Fitting a helical minibinder to the CRISPR protein Csm2

The starting design is a 92-residue helical minibinder that lays its first and third helices against the target, the CRISPR system Cms protein Csm2 from Rhodospirillales. All structures here are computed, and every gain or loss in binding is a prediction, not a measurement.

The target sequence, possibly just one domain of the protein: MTKTHGYGGPRGNGPPAQRHGGGGPGAGAGQGAQSDRKREIEQALRPPQQPPAYFAPNSRAVRPELLDAEAEKTARDLAQIPANQLRRFYAEAMALKRRIDLAPDTISDDDVRAQMALLKAKAAYTCRRQEKYPIELVRFFARHAAAVRGKDDFRRGFQPHFEAVMAYHRVYEVEKGGGEG

The starting binder: DDDDIDELIDELFELMDELRERVDKKLADDDDDDEIDEIFDIADRMISDLFRLRNYIENNDDDDNELGRIIYNALASQLSIQLNQALKDDDR

Co-folded model of the target and the binder:
């Protein structure tokens, strides 16, 4: 409200000053890009009102589009993230899967949800450090942290979906010249 | 300064990765003495770093530090979970 219309505006040198609003004495510099990215991350951290469903209605079957079209769309959204960085997130998911397979009685549904929360926090931190990374990394983990209720959702829904995302990401990351970061 | 806090958070995530790997080894091999000592060593370093992170968050008492609180809570919760899993067979 105050910083765009009423302040730097139309009177003499209007629109060009809107990027700095008040004409530059320190007030705009720290507020601009960092504040916008911080807000963007905070918005992306919000769980969606409708978390993704892993299974078809009235079925135990994984939705086919989860492993196909939805995984491909997600991989395209994440294409600017270097493969080695995205693989670090995937490795954490695989470590959890391995723990569940080896010692299922030592892992509760709440433990799985806490691991998803950690992945979400790590995604948000990564995007704060790297402003060029697509915010969709945070959205990806935020929506799946909201969707995964426990071991069954993780093992049968999220993990296969993430595996498909990784497979498609290799296609799109190579197309963009990968490894550059 | 900001570089110090980022290094602290980076270290915490790396320590968590190492902790998880050692807990996996302990659960797979039940190699108690060496892995348990290493697990506690890593946990002690994480607790120290988490205390420092909490102090940073509290000393920069502004509303913009929501991400720091989220990171702290997620790491602290996961540390507790990993230790509980590591100690289930050695609760003596």
């Amino acid at each position: 409200m105050t910083k765009t219309h009423g302040y730097g505006g139309p009177r003499g040198n209007g629109p060009p000053a809107q990027r700095h609003g008040g004409g530059g004495p320190g007030a705009g510099a720290g507020q601009g890009a960092q504040s916008d990215r911080k807000r963007e991350i905070e918005q992306a951290l919000r769980p969606p009102q409708q978390p993704p469903a892993y299974f078809a209605p009235n079925s135990r079957a994984v939705r086919p589009e989860l492993l196909d079209a939805e995984a491909e769309k997600t991989a395209r959204d994440l294409a600017q993230i270097p493969a080695n960085q995205l693989r670090r997130f995937y490795a954490e998911a695989m470590a959890l899967k391995r723990r569940i397979d080896l010692a299922p009685d030592t892992i509760s549904d709440d433990d799985v949800r806490a691991q998803m929360a950690l992945l979400k926090a790590k995604a948000a931190y990564t995007c704060r450090r790297q402003e060029k990374y697509p915010i969709e990394l945070v959205r990806f983990f935020a929506r799946h942290a909201a969707a995964v209720r426990g071991k069954d959702d993780f093992r049968r829904g999220f993990q296969p979906h993430f595996e498909a995302v990784m497979a498609y990401h290799r296609v799109y990351e190579v197309e963009k010249g990968g490894g550059e970061g | 300064d900001d570089d110090d806090i980022d290094e602290l958070i980076d270290e915490l995530f790396e320590l968590m990765d190492e902790l998880r790997e050692r807990v996996d080894k302990k659960l797979a091999d039940d190699d108690d003495d060496d892995e348990i000592d290493e697990i506690f060593d890593i946990a002690d370093r994480m607790i120290s770093d988490l205390f420092r992170l909490r102090n940073y968050i509290e000393n920069n008492d502004d509303d913009d530090n929501e991400l720091g609180r989220i990171i702290y809570n997620a790491l602290a919760s996961q540390l507790s979970i990993q230790l509980n899993q590591a100690l289930k067979d050695d609760d003596r």

Binder residues I9, F13 and I71 gather around the target's Y125, while A74, L75 and Q78 cover its L118. The target also presents several positive side chains, which aspartates on the binder's first helix meet: D6 and D10 near R128 and R129, D17 at K122, and D24 at R98 and R99.

Each round mutates the best design so far, called the template, and is judged against it. Mutations always refer to the binder.

What does D24N+D64N do? D24 forms salt bridges with the target's R98 and R99, and D64 with its K38. The variant underperforms in silico. The binder shifts, N24 hydrogen bonds to the backbone of target A95, and N64 only grazes K38. Amides cannot replace the lost charge pairing, which may explain the drop.

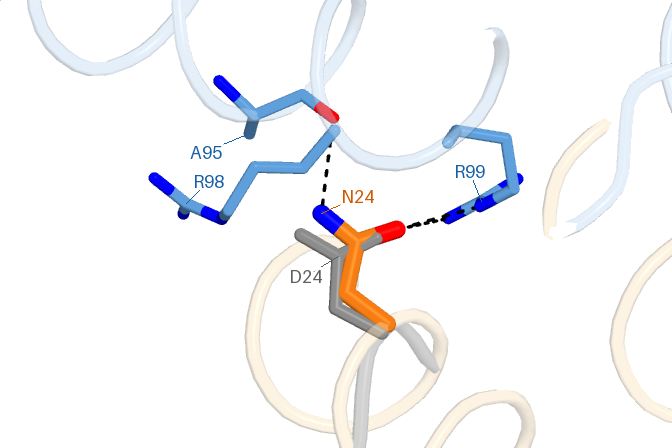
D24N near target A95, R98 and R99, with the old side chain overlaid in gray, the new one in orange and target residues in blue. In every panel, a dashed line is a polar contact in that particular model; the description keeps to bonds found in a majority of the models.

How does R20M+D64N compare? R20 makes a hydrogen bond involving backbone with target R99, and D64 pairs with target K38. This is a better predicted binder, and it becomes the template. M20 rests against target L118, while N64 again gives up the salt bridge. Methionine plausibly helps by extending the hydrophobic contact and removing a positive charge near target arginines, though it is not tested alone.

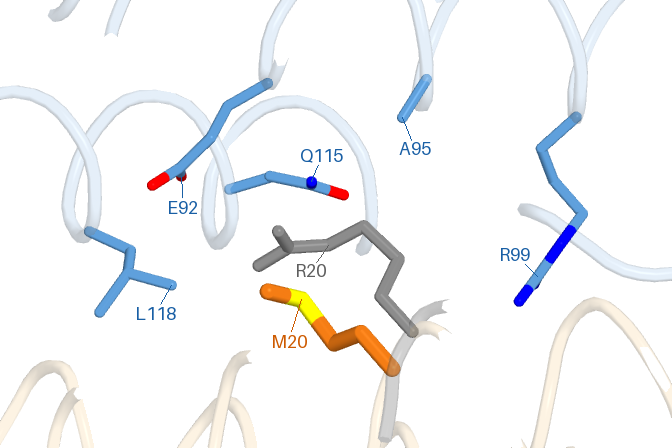
R20M with target E92, A95, R99, Q115 and L118.

What about D6Y+F13Y? D6 bridges to target R128 and R129, and F13 lies across target L118, K122 and Y125. The pair underperforms badly in silico. Y6 touches Y125 and R129 but has no charge to offer. Y13 hydrogen bonds to the backbone of K122, yet both it and the binder's M20 lose L118. Lost salt bridges and poorer hydrophobic cover could each contribute.

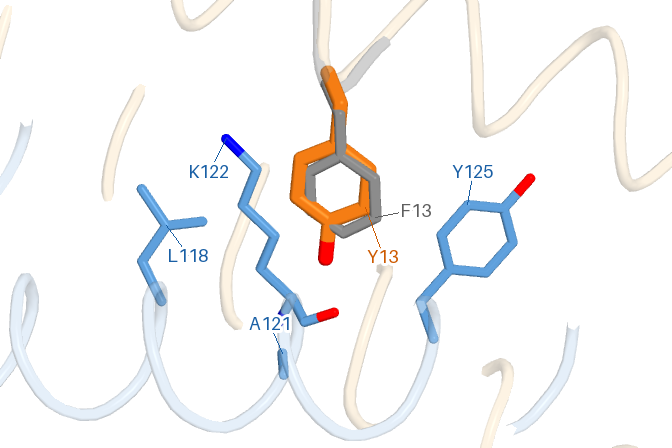
F13Y overlaid beside target L118, A121, K122 and Y125.

Where does D6E+D10S+E66D+Q85G lead? D6 and D10 engage the target's Y125 and neighboring arginines, E66 sits by the like-charged target E42, and Q85 hydrogen bonds to target R99, T106 and D111. The result is a poorer predicted binder. E6 still pairs with R128, but R129 is left with a hydrogen bond from S10 and no salt bridge. D66 remains near E42, and G85 loses the glutamine's bonds. The thinner polar network is a likely cause.

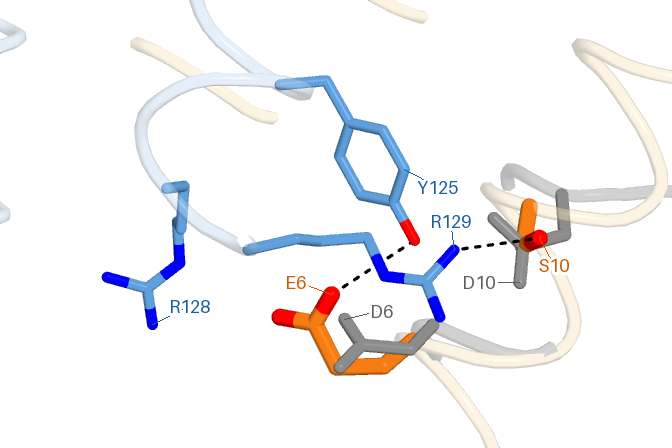
D6E+D10S with target Y125, R128 and R129.

What comes of D2S+L75Y? D2 has no lasting contact, while L75 sits against target L118. In silico, the variant underperforms by a wide margin. S2 stays out of contact, and Y75 reaches both L118 and target K122, but the binder moves and its M20 loses L118. The ring may be too bulky for this spot.

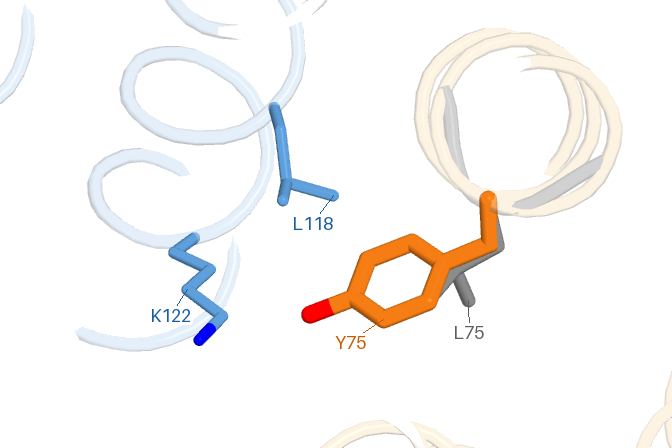
L75Y overlaid beside target L118 and K122.

And D6W+L75W? These replace the aspartate paired with target R128 and R129 and the leucine on target L118. This is a much poorer predicted binder. W6 leans on R128 without salt bridges, and W75 spans L118 and target K122. The result fits a preference for charge at 6 and modest size at 75, without separating the two.

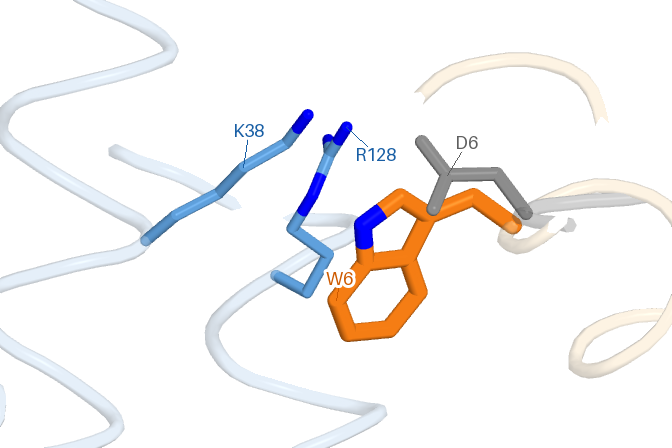
D6W overlaid beside target K38 and R128.

How does I9F+D24E+I71V+I81P fare? I9 and I71 flank target Y125, D24 pairs with target R99, and I81 touches target D111. The combination underperforms the template in silico. F9 reaches Y125 and target R128, but the shorter V71 leaves Y125, and the binder's D6 loses its hydrogen bond there. E24 switches to target R98. P81 still touches D111, though proline tends to strain a helix. Any of these could be the cost.

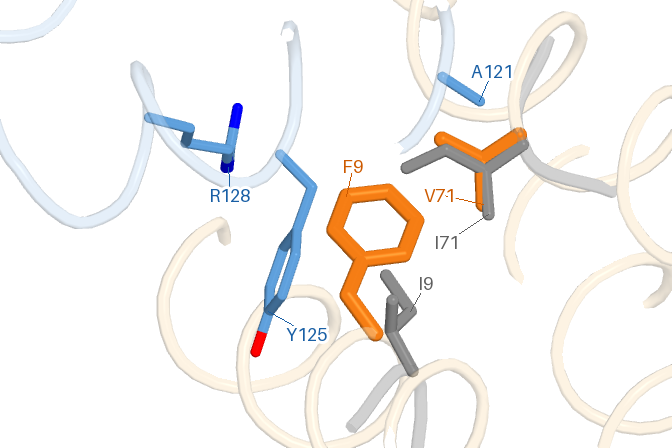
I9F+I71V with target A121, Y125 and R128.

What happens with G68N+I81S? G68 makes no sustained contact, and I81 sets a hydrocarbon side chain against the charged target D111. The variant outperforms in silico and takes over as the template. N68 hydrogen bonds to target R128, and S81 to D111. Both give a charged target residue a polar partner, which probably outweighs the binder's A74 losing touch with target L118.

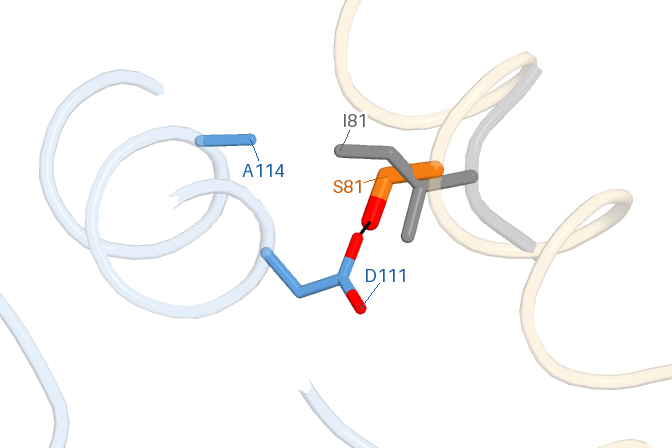
I81S with target D111 and A114.

What is the effect of D6S+M20E+E66D+L67A? D6 pairs with target R128, M20 touches target E92, Q115 and L118, E66 neighbors target E42, and L67 lies against target A124 and R128. A far poorer predicted binder results. Its placement is too uncertain to read new contacts from. Removing a salt bridge and two hydrophobic side chains together may simply leave too little to hold it.

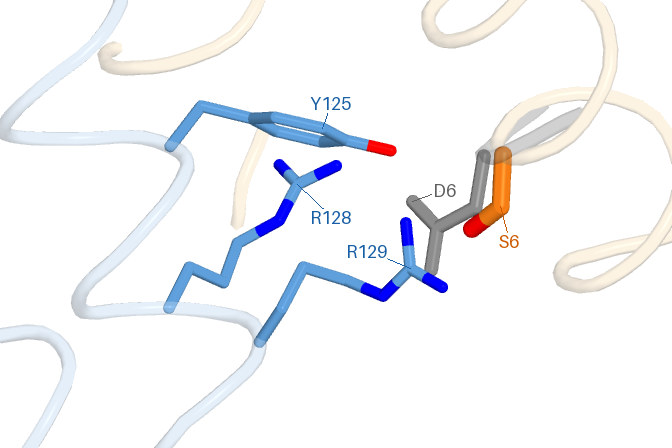
D6S, laid onto the template's pose, with target Y125, R128 and R129.

How about D10S+I71L? D10 hydrogen bonds to target Y125 and pairs with target R129, while I71 also contacts Y125. This underperforms heavily in silico. S10 hardly reaches either partner. L71 keeps Y125 and adds target A121, but the binder settles differently and its L75 leaves target L118. D10S has now appeared in two losing variants, suggesting that the carboxylate matters, although leucine's different shape could also be responsible.

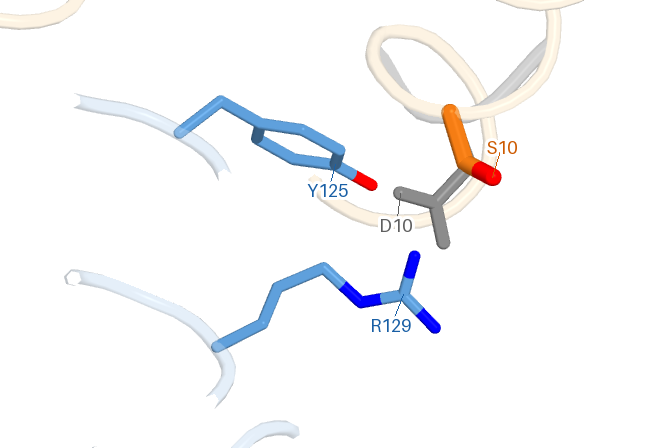
D10S overlaid beside target Y125 and R129.

What does D17S+L27V change? D17 pairs with target K122 but also sits near the negative target E92, and L27 contacts target R99 and T106. The variant performs about the same in silico, so the template stays. V27 keeps both contacts, while S17 has none. Losing an attraction and a repulsion together may roughly cancel out.

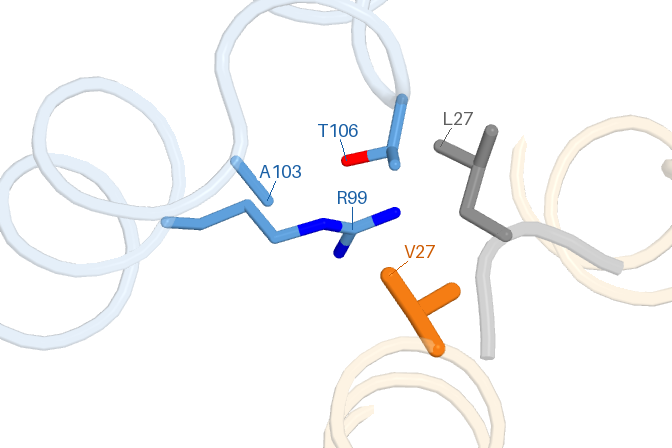
L27V with target R99, A103 and T106.

How does I9L+F13I turn out? Both original residues touch target Y125, and F13 also covers target L118 and K122. The pair makes a poorer predicted binder. L9 and I13 retain Y125, but I13 reaches neither of the others. Isoleucine, shorter and branched near the backbone, may span too little of this surface.

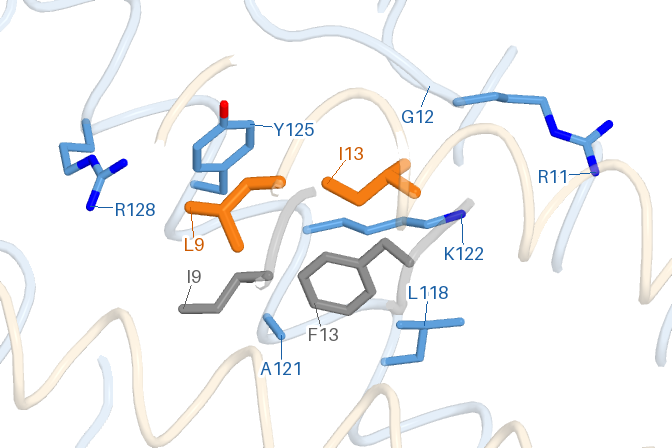
I9L+F13I with target residues including L118, K122, Y125 and R128.

What follows from I70S+D89G? Both residues are peripheral, with I70 brushing target L45 and D89 brushing target T106. The variant sharply underperforms in silico. S70 still skims L45, G89 has no regular contact, and the binder's E66 gains a salt bridge to target R46. These contacts do not explain the drop.

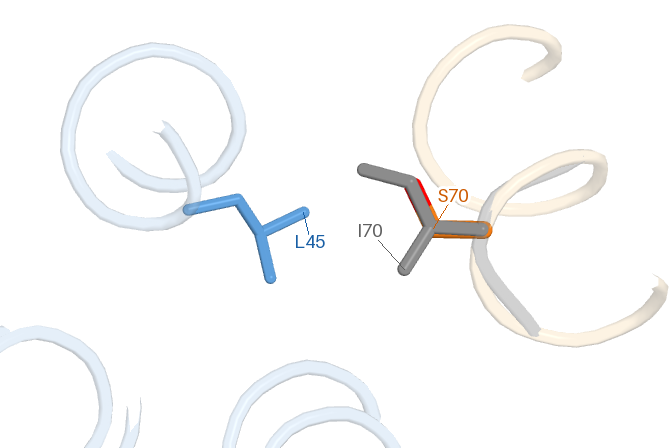
I70S overlaid beside target L45.

Where does L27F+A28E+E66F+Q78A land? L27 touches target R99 and T106, A28 has no regular partner, and E66 faces target E42. Q78 contacts target Q115 and L118, hydrogen bonding to the former's backbone. This is a better predicted binder and the new template. F27 keeps leucine's partners, E28 forms a salt bridge with target R98, and F66 lies against E42 without repelling it. A78 retains L118, which the binder's M16 now reaches too. Better charge matching and a closer fit are both plausible reasons, but no single mutation can take the credit.

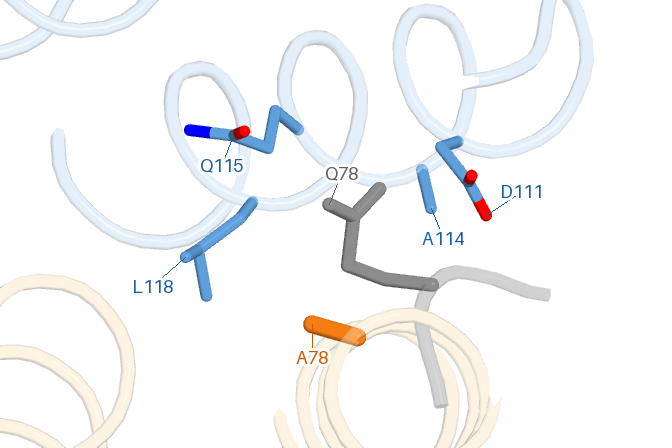
Q78A with target D111, A114, Q115 and L118.

What about L8I+S48P? Neither residue is in regular contact with the target, and S48 lies in the binder's second helix. Predicted binding is essentially unchanged, and the template is kept. The new side chains also stay off the interface, which probably explains the result, even with a proline in a helix.

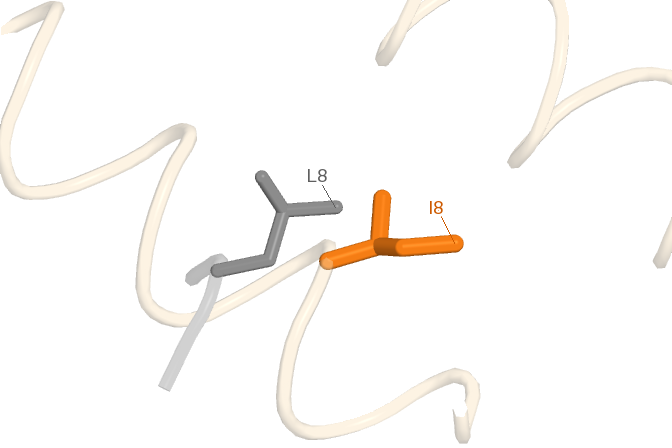
L8I, with no target residue close enough to be drawn.

How does F13L+D63S perform? F13 covers target L118, A121, K122 and Y125, and D63 touches target K38. The variant about matches the template in silico and does not replace it. L13 keeps K122 and Y125, S63 just skims K38, and the binder's M16 loses L118. A ring is apparently not essential at 13, and leucine's hold on K122 may distinguish it from isoleucine.

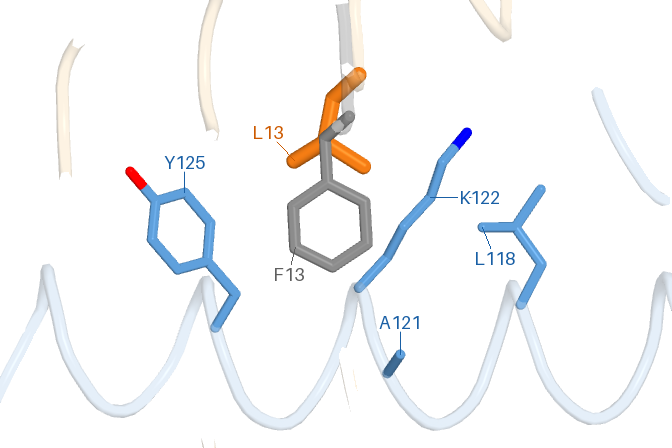
F13L with target L118, A121, K122 and Y125.

The best design overall carries R20M+D64N, G68N+I81S and L27F+A28E+E66F+Q78A. It is a far better predicted binder than the start, with a confidently modelled interface.

Its sequence: DDDDIDELIDELFELMDELMERVDKKFEDDDDDDEIDEIFDIADRMISDLFRLRNYIENNDDDNNFLNRIIYNALASALSSQLNQALKDDDR

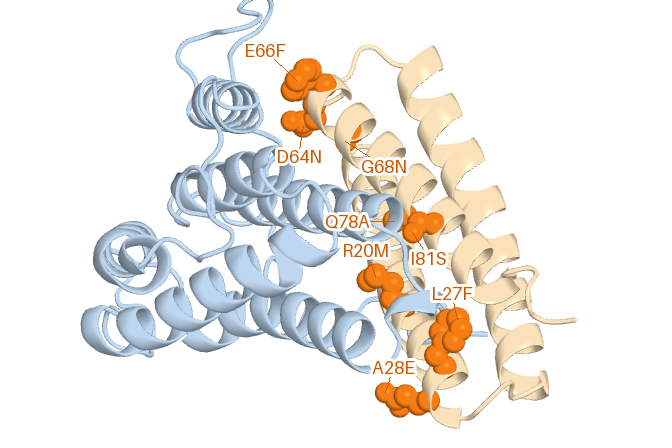
The final complex, with the target in pale blue, the binder in pale orange and side chains that differ from the start as orange spheres.

The predictions favor a binder that covers the target's L118 and Y125 with well-fitted hydrophobic side chains: isoleucine at binder positions 9 and 71, phenylalanine or leucine at 13, methionine at 20, and leucine at 67 and 75. Around that core, they favor acids facing the target's arginines, with D6 and D10 at R128 and R129, and D24 and E28 at R99 and R98. Neutral polar groups suit 68, 81 and 85, where they bond to target R128, D111 and R99, and an uncharged residue suits 66, opposite target E42.

Since mutations always came in groups, the warnings are inferences too. The predictions argue against large rings at 6 or 75, serine at 10 or 70, and stripping away the hydrophobic side chains at 20 and 67.